The binder covers a patch of GSK3-beta interaction protein where a helix lies beside an exposed strand and the loop that follows it. The patch mixes hydrophobic side chains with charged and polar ones. The binder is a 124-residue nanobody, and both chains are numbered sequentially, without an antibody numbering scheme.

Target sequence: MDSPDLLWEEEARAVILDVQAHVKEIGISPILHSTNSRVYLNLTTLECQPFTVELSSAGFRTVAKKYNSIDDEAGTYFDTPYALLTVLSPAFPGSFADLLRRKLEGINNDHGSCSGE

Starting nanobody: DVQLVESGGGLVHPGGSLRLSCAASGRTSYLYGMGWFRQAPGKDREFVAAILLNKDNTYYADSVQGRFTISRDNDKNSVYLQMNSLKPEDTAVYYCAARHLYSLNFDEETFDYWGRGTQVTVSS

Computed backbone of the complex, before any changes:
Amino acid sequence: MDSPDLLWEEEARAVILDVQAHVKEIGISPILHSTNSRVYLNLTTLECQPFTVELSSAGFRTVAKKYNSIDDEAGTYFDTPYALLTVLSPAFPGSFADLLRRKLEGINNDHGSCSGE
Amino acid sequence: DVQLVESGGGLVHPGGSLRLSCAASGRTSYLYGMGWFRQAPGKDREFVAAILLNKDNTYYADSVQGRFTISRDNDKNSVYLQMNSLKPEDTAVYYCAARHLYSLNFDEETFDYWGRGTQVTVSS
Repeated sequence: MDSPDLLWEEEARAVILDVQAHVKEIGISPILHSTNSRVYLNLTTLECQPFTVELSSAGFRTVAKKYNSIDDEAGTYFDTPYALLTVLSPAFPGSFADLLRRKLEGINNDHGSCSGE
Repeated sequence: DVQLVESGGGLVHPGGSLRLSCAASGRTSYLYGMGWFRQAPGKDREFVAAILLNKDNTYYADSVQGRFTISRDNDKNSVYLQMNSLKPEDTAVYYCAARHLYSLNFDEETFDYWGRGTQVTVSS
């Protein structure tokens, strides 16, 4: 048995599916192991800004401005990943609106990497 | 904490086919991407193909598009590379790679775990 806290990992995977189109990168932290009460996500916003995000029954909060870290800069709790991203990522509201518009027009979305500027 | 083991390499004539397999073990629940890279003698390691594990979206280098197919099986811990219409230029050591990130950047530095490689030789 290799996954002691599958419930929160499953919740994290659902969150990733919901928001992956609106960030540059996202994944479950391979370093900050999940527990029965929380899981950690690494994400990089469309502005190429990295964060470690904690997901628990209290909601979502940043816990560092770099991957795989917990530091003194913990943020406030948000109820949804969309609320968190609205604060962290000025481009997020436009990305969501643009994806919706493209789906209504039948256009597939695409976006570049941070190394490509 | 993730180990990757490649298999299926070998010697084949031009125009032939091979199927590479990569088995992942360890803490695989954090993986969101797996793929294949290759390195010919004297050359840099180059991207071949990747699959993003949440929706099985697939991506290919231009040099293999239409000839190679990446896929995974139902147990989700193994990926395959079906290589058809093989050319001498495909001769290389093929490496399985895996990562925790969902990303559309396939540069090798975005991959966290690497196998030891399997040799593919295409020769008449």

Initially, CDR1 reaches target Glu9, Arg13 and Ile16 on the helix and the loop around Pro30. CDR2 meets target Leu17 and Gln20, while CDR3 runs along the strand at target Glu25 to Gly27. All structures and binding changes here are computed, with nothing measured in the lab. Each mutant is made from and compared with the working design, meaning the best so far.

## Mutant 1: Ser29

With serine 29 to leucine in CDR1, the binder is predicted to underperform the working design. The serine hydrogen-bonds to target Glu9, and its backbone to target Arg13, whereas the mutant cannot be placed reliably. A purely hydrophobic side chain may suit these charged neighbours poorly. Serine stays.

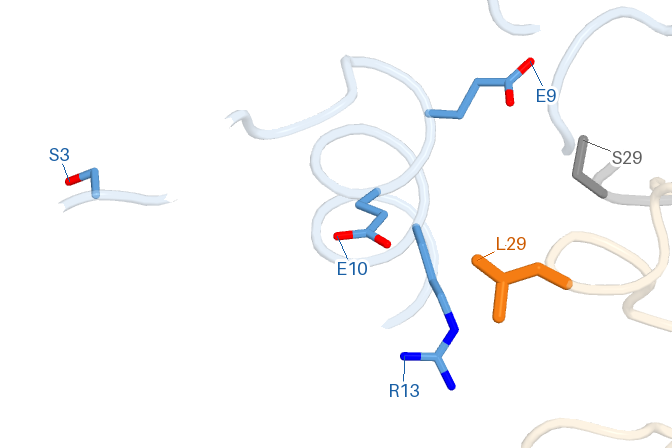
Serine 29 to leucine near target Glu9 and Arg13, with the old side chain gray, the new one orange and target residues blue. In every panel, a dashed line is a polar contact in that particular model; only those that persist from model to model count as bonds in the text.

## Mutant 2: His100

Histidine 100 to phenylalanine in CDR3 gives a stronger predicted hit than the working design. Histidine rests against target Gly27 and Pro30 and hydrogen-bonds to Asn42; phenylalanine lies against target Ile28 and Pro30, plausibly better company for a nonpolar ring. The pose also shifts, bringing binder Arg27 into a salt bridge with target Glu9 and binder Asp112 onto target Pro30. The substitution is kept.

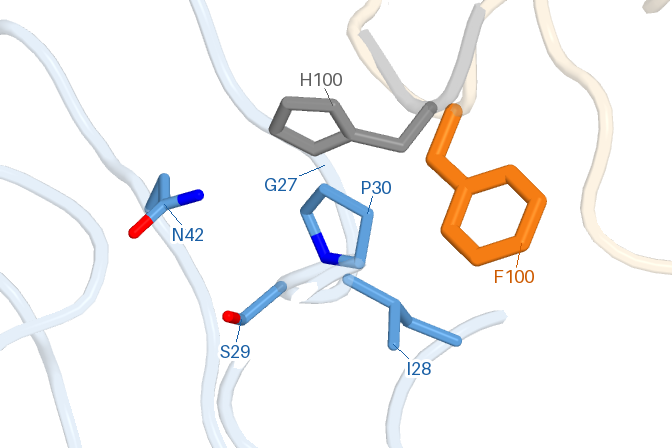
Histidine 100 to phenylalanine, with target Gly27, Ile28, Pro30 and Asn42.

## Mutant 3: Tyr30 and Thr58

Set against the working design, tyrosine 30 to arginine plus threonine 58 to arginine shows far inferior modelled binding. Binder Tyr30 hydrogen-bonds to target Glu9 and touches Arg13 and Ile28, while Thr58 in CDR2 has no consistent partner. The mutant has no trustworthy pose, and either arginine could be responsible. Both are dropped.

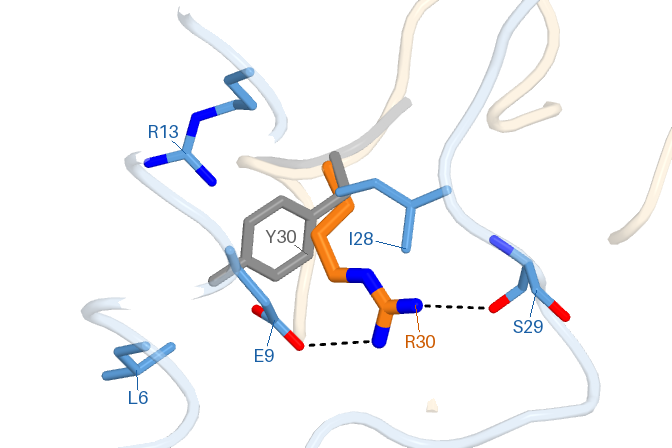
Tyrosine 30 to arginine, with target Glu9, Arg13 and Ile28.

## Mutant 4: Tyr32

The predicted affinity conferred by tyrosine 32 to leucine far exceeds that of the working design. Both residues contact target Ile16 from CDR1, and binder Asn105 gains a hydrogen bond to the backbone of target Cys114. A smaller aliphatic side chain may fit the helix better, though the contacts hardly explain so large a gain. Leucine is carried forward.

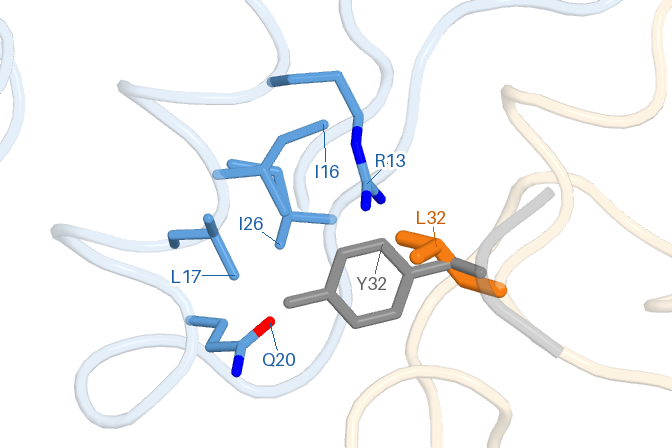
Tyrosine 32 to leucine, with target Arg13, Ile16 and Leu17.

## Mutant 5: Phe100

With phenylalanine 100 to tyrosine, computed affinity is about maintained. The ring still covers target Ile28 and Pro30, so the added hydroxyl seems tolerated. Binder Leu101 loses target Tyr67 and binder Asn105 loses its new hydrogen bond, suggesting that neither contact is essential. Phenylalanine stays.

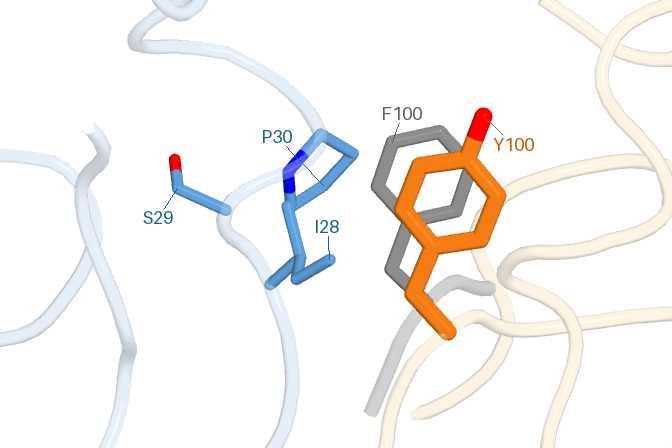
Phenylalanine 100 to tyrosine, with target Ile28, Ser29 and Pro30.

## Mutant 6: Leu101

With leucine 101 to isoleucine, the binder is predicted to underperform the working design badly. Leucine nestles against target Glu25, Ile26 and Tyr67, but isoleucine only grazes the strand. Binder Phe100 and Tyr102 also lose their packing against target Ile28 and Ile26, respectively. Branching next to the backbone may keep this stretch of CDR3 from seating, and leucine is retained.

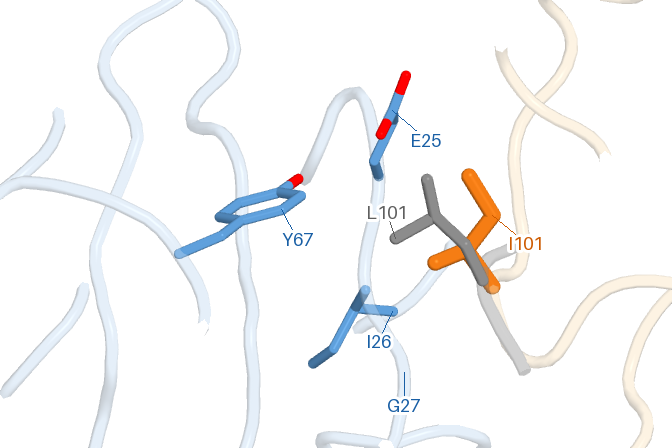
Leucine 101 to isoleucine, with target Glu25, Ile26 and Tyr67.

## Mutant 7: Leu101

Leucine 101 to valine gives a far weaker predicted hit and is discarded. Valine reaches target Glu25 and Ile26 but not Tyr67. The same two neighbours lose their packing, and binder Ser103 loses a hydrogen bond to target Glu25. Valine and isoleucine both branch at the beta carbon, so shape appears to matter here beyond hydrophobicity.

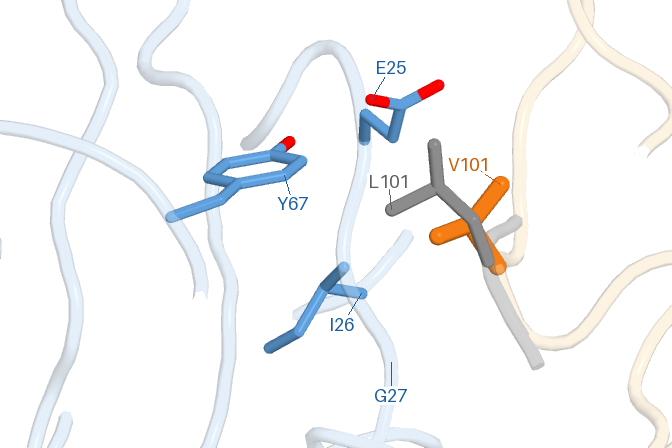
Leucine 101 to valine, with target Glu25, Ile26 and Tyr67.

## Mutant 8: Tyr102

Compared with the working design, tyrosine 102 to alanine has inferior modelled binding. The backbone-to-backbone hydrogen bond with target Ile26 survives, as it needs no large side chain, but packing against target Gln20 and Ile26 disappears. The ring probably contributes by burying that surface, and tyrosine stays.

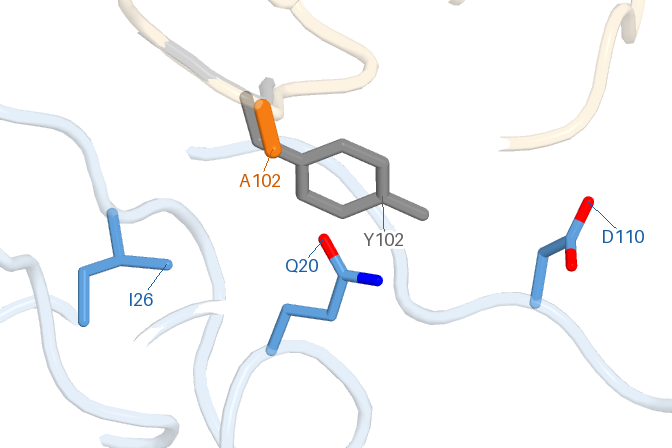
Tyrosine 102 to alanine, with target Gln20, Ile26 and Asp110.

## Mutant 9: Phe100

With phenylalanine 100 to histidine, expected affinity trails that of the working design. This reversion restores contact with target Gly27 and the hydrogen bond to Asn42, but gives up Ile28. Nonpolar packing again seems worth more than that bond, now with binder Leu32 in place. Phenylalanine remains.

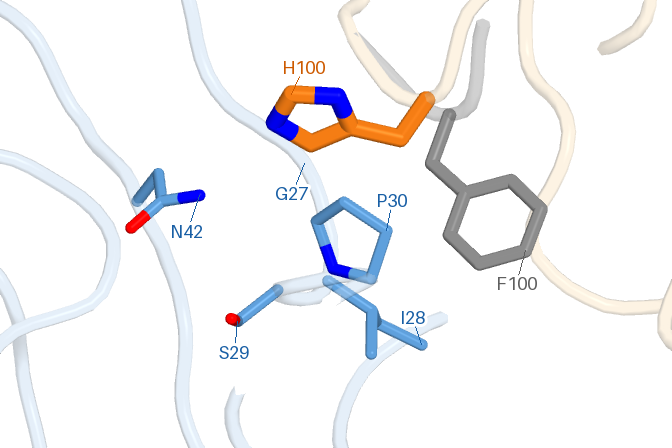
Phenylalanine 100 to histidine, with target Gly27, Ile28, Pro30 and Asn42.

## Mutant 10: Lys55

After lysine 55 to proline in CDR2, predicted affinity is essentially unchanged. Either residue only brushes target Gln20, which may be why removing the charge and restricting the backbone matter little. Binder Leu101 and Tyr102 lose packing against target Tyr67 and Ile26, respectively, without evident cost. The working design keeps lysine.

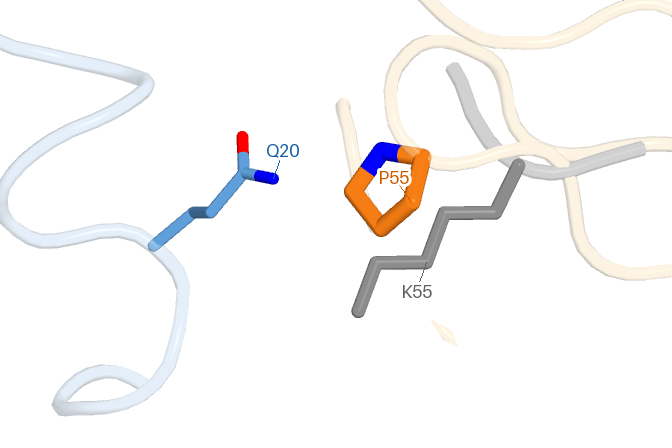
Lysine 55 to proline, with target Gln20.

## Mutant 11: Leu32 and Leu101

With leucine 32 to arginine and leucine 101 to arginine, the binder is predicted to fall far short of the working design. The leucines cover target Ile16 and the strand around Ile26, and no dependable pose emerges for the mutant. Burying long, charged side chains there is probably costly, although the two effects cannot be separated. Neither is kept.

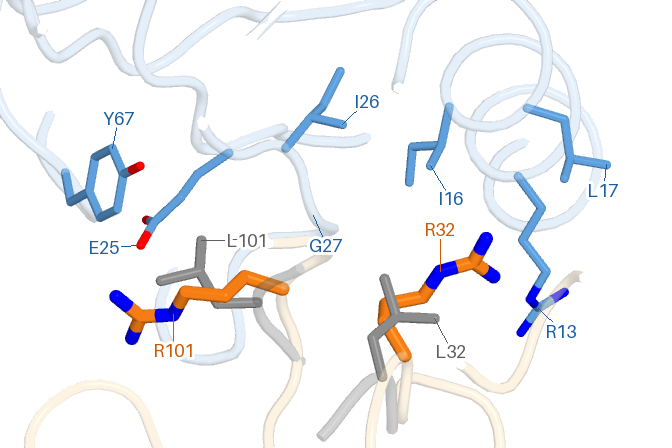
Leucines 32 and 101 to arginine, with target Ile16, Glu25, Ile26 and Tyr67.

## Mutant 12: Tyr113

Tyrosine 113 to threonine, at the end of CDR3, gives a much weaker predicted hit. Tyrosine leans on target Pro30, whereas threonine makes no lasting contact, and binder Phe100 comes off target Ile28. The large ring may both cover the proline and help position its fellow aromatic. Tyrosine stays.

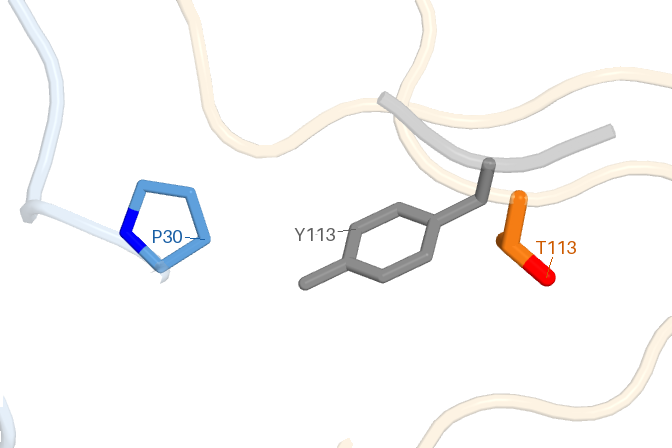
Tyrosine 113 to threonine, with target Pro30.

## Mutant 13: Ser103 and Asp112

Against the working design, serine 103 to glutamine plus aspartate 112 to glycine shows far inferior computed binding. The serine touches and hydrogen-bonds to target Glu25, and the aspartate sits against target Pro30. The mutant's placement is uncertain: glutamine might crowd the strand, or glycine might loosen CDR3. The pair is dropped.

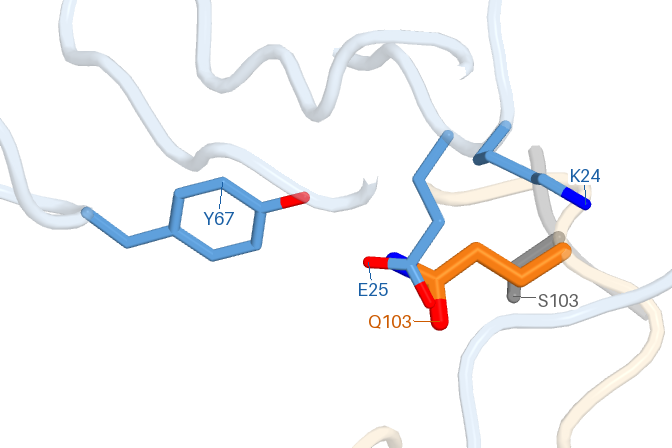
Serine 103 to glutamine, laid onto the earlier design's pose, with target Lys24, Glu25 and Tyr67.

## Mutant 14: Leu32

The modelled affinity conferred by leucine 32 to isoleucine roughly equals that of the working design. Contact with target Ile16 persists, and binder Asn54 picks up target Leu17. Unlike binder position 101, this site seems to accept either aliphatic shape. Leucine remains.

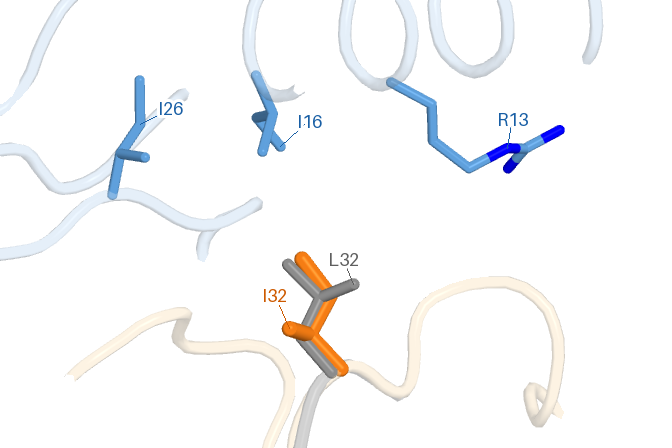
Leucine 32 to isoleucine, with target Arg13, Ile16 and Ile26.

## Mutant 15: Ser103 and Asp112

With serine 103 to asparagine and aspartate 112 to isoleucine, predicted affinity decreases sharply. The original residues meet target Glu25 and Pro30, while the mutant again lacks a convincing pose. At least one of these positions appears sensitive, but neither is changed alone. Both originals stay.

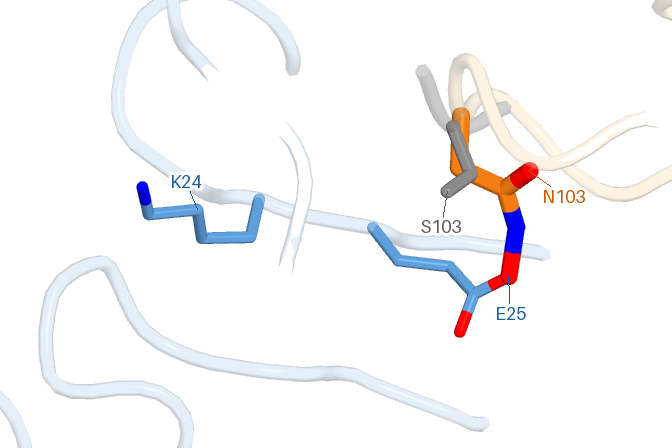
Serine 103 to asparagine, with target Lys24 and Glu25.

## Mutant 16: Phe100 and Leu104

With phenylalanine 100 to valine and leucine 104 to lysine, the binder is predicted to underperform the working design by a wide margin. Valine holds target Pro30 but loses Ile28. Lysine forms a salt bridge with target Asp110, which leucine only skims. The new charge pair may be unable to repay the lost packing, though the lysine could itself be harmful. Neither is adopted.

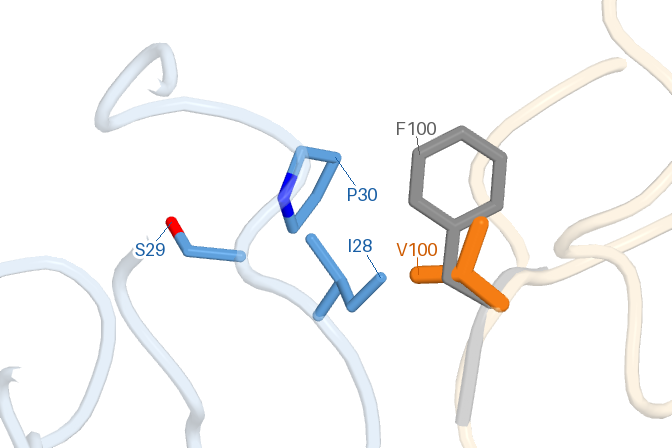
Phenylalanine 100 to valine, with target Ile28, Ser29 and Pro30.

## Mutant 17: Ser29 and Tyr30

Serine 29 to lysine with tyrosine 30 to serine gives a stronger predicted hit, and both are kept. Lysine lies against target Arg13, which the old serine by now scarcely reaches. At binder position 30, the hydrogen bond to target Glu9 and packing against Glu9 and Ile28 give way to glancing contact. These contacts do not readily explain the gain, and neither substitution can be credited alone.

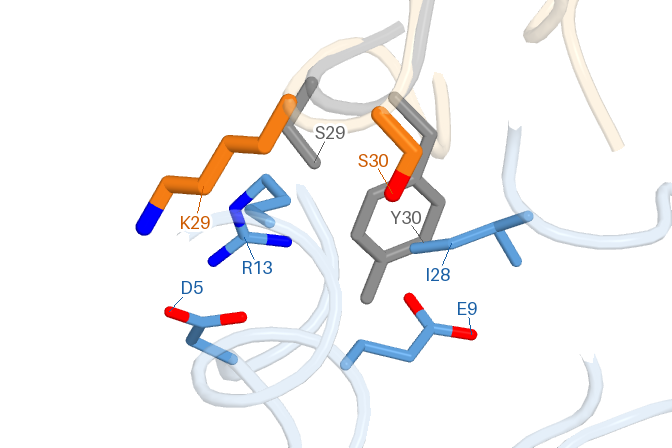
Serine 29 to lysine and tyrosine 30 to serine, with target Glu9, Arg13 and Ile28.

## The resulting design

The best design is mutant 17, which differs from the start by Lys29, Ser30, Leu32 and Phe100. It is predicted to bind far better than the starting nanobody, and its interface is modelled with confidence.

Final sequence: DVQLVESGGGLVHPGGSLRLSCAASGRTKSLLGMGWFRQAPGKDREFVAAILLNKDNTYYADSVQGRFTISRDNDKNSVYLQMNSLKPEDTAVYYCAARFLYSLNFDEETFDYWGRGTQVTVSS

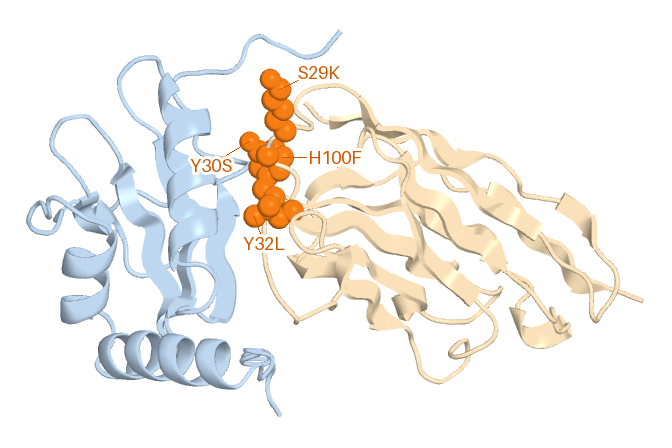
The final complex, with the target pale blue, the binder pale orange and side chains that differ from the start as orange spheres.

The predictions favor a binder whose CDR3 fits closely along the target's strand. Binder position 100 does best with phenylalanine or tyrosine over target Ile28 and Pro30. Position 101 calls for leucine against target Glu25 and Ile26, and Tyr102 adds ring packing to its backbone hydrogen bond with target Ile26. Binder Tyr113 is worth preserving, as is the pair Ser103 and Asp112.

On the helix, the predictions favor leucine or isoleucine at binder position 32 against target Ile16. Binder Lys29 and Ser30 are supported only as a pair, while position 55 tolerates proline.

They argue against beta-branched residues at binder position 101, histidine at 100, tyrosine at 32, leucine at 29 and small replacements for the tyrosines at 102 and 113. Arginines at 32 and 101 together are also disfavored. Overall, well-shaped nonpolar packing is what the predictions reward most clearly on this surface, and an extra hydrogen bond or salt bridge does not guarantee a gain.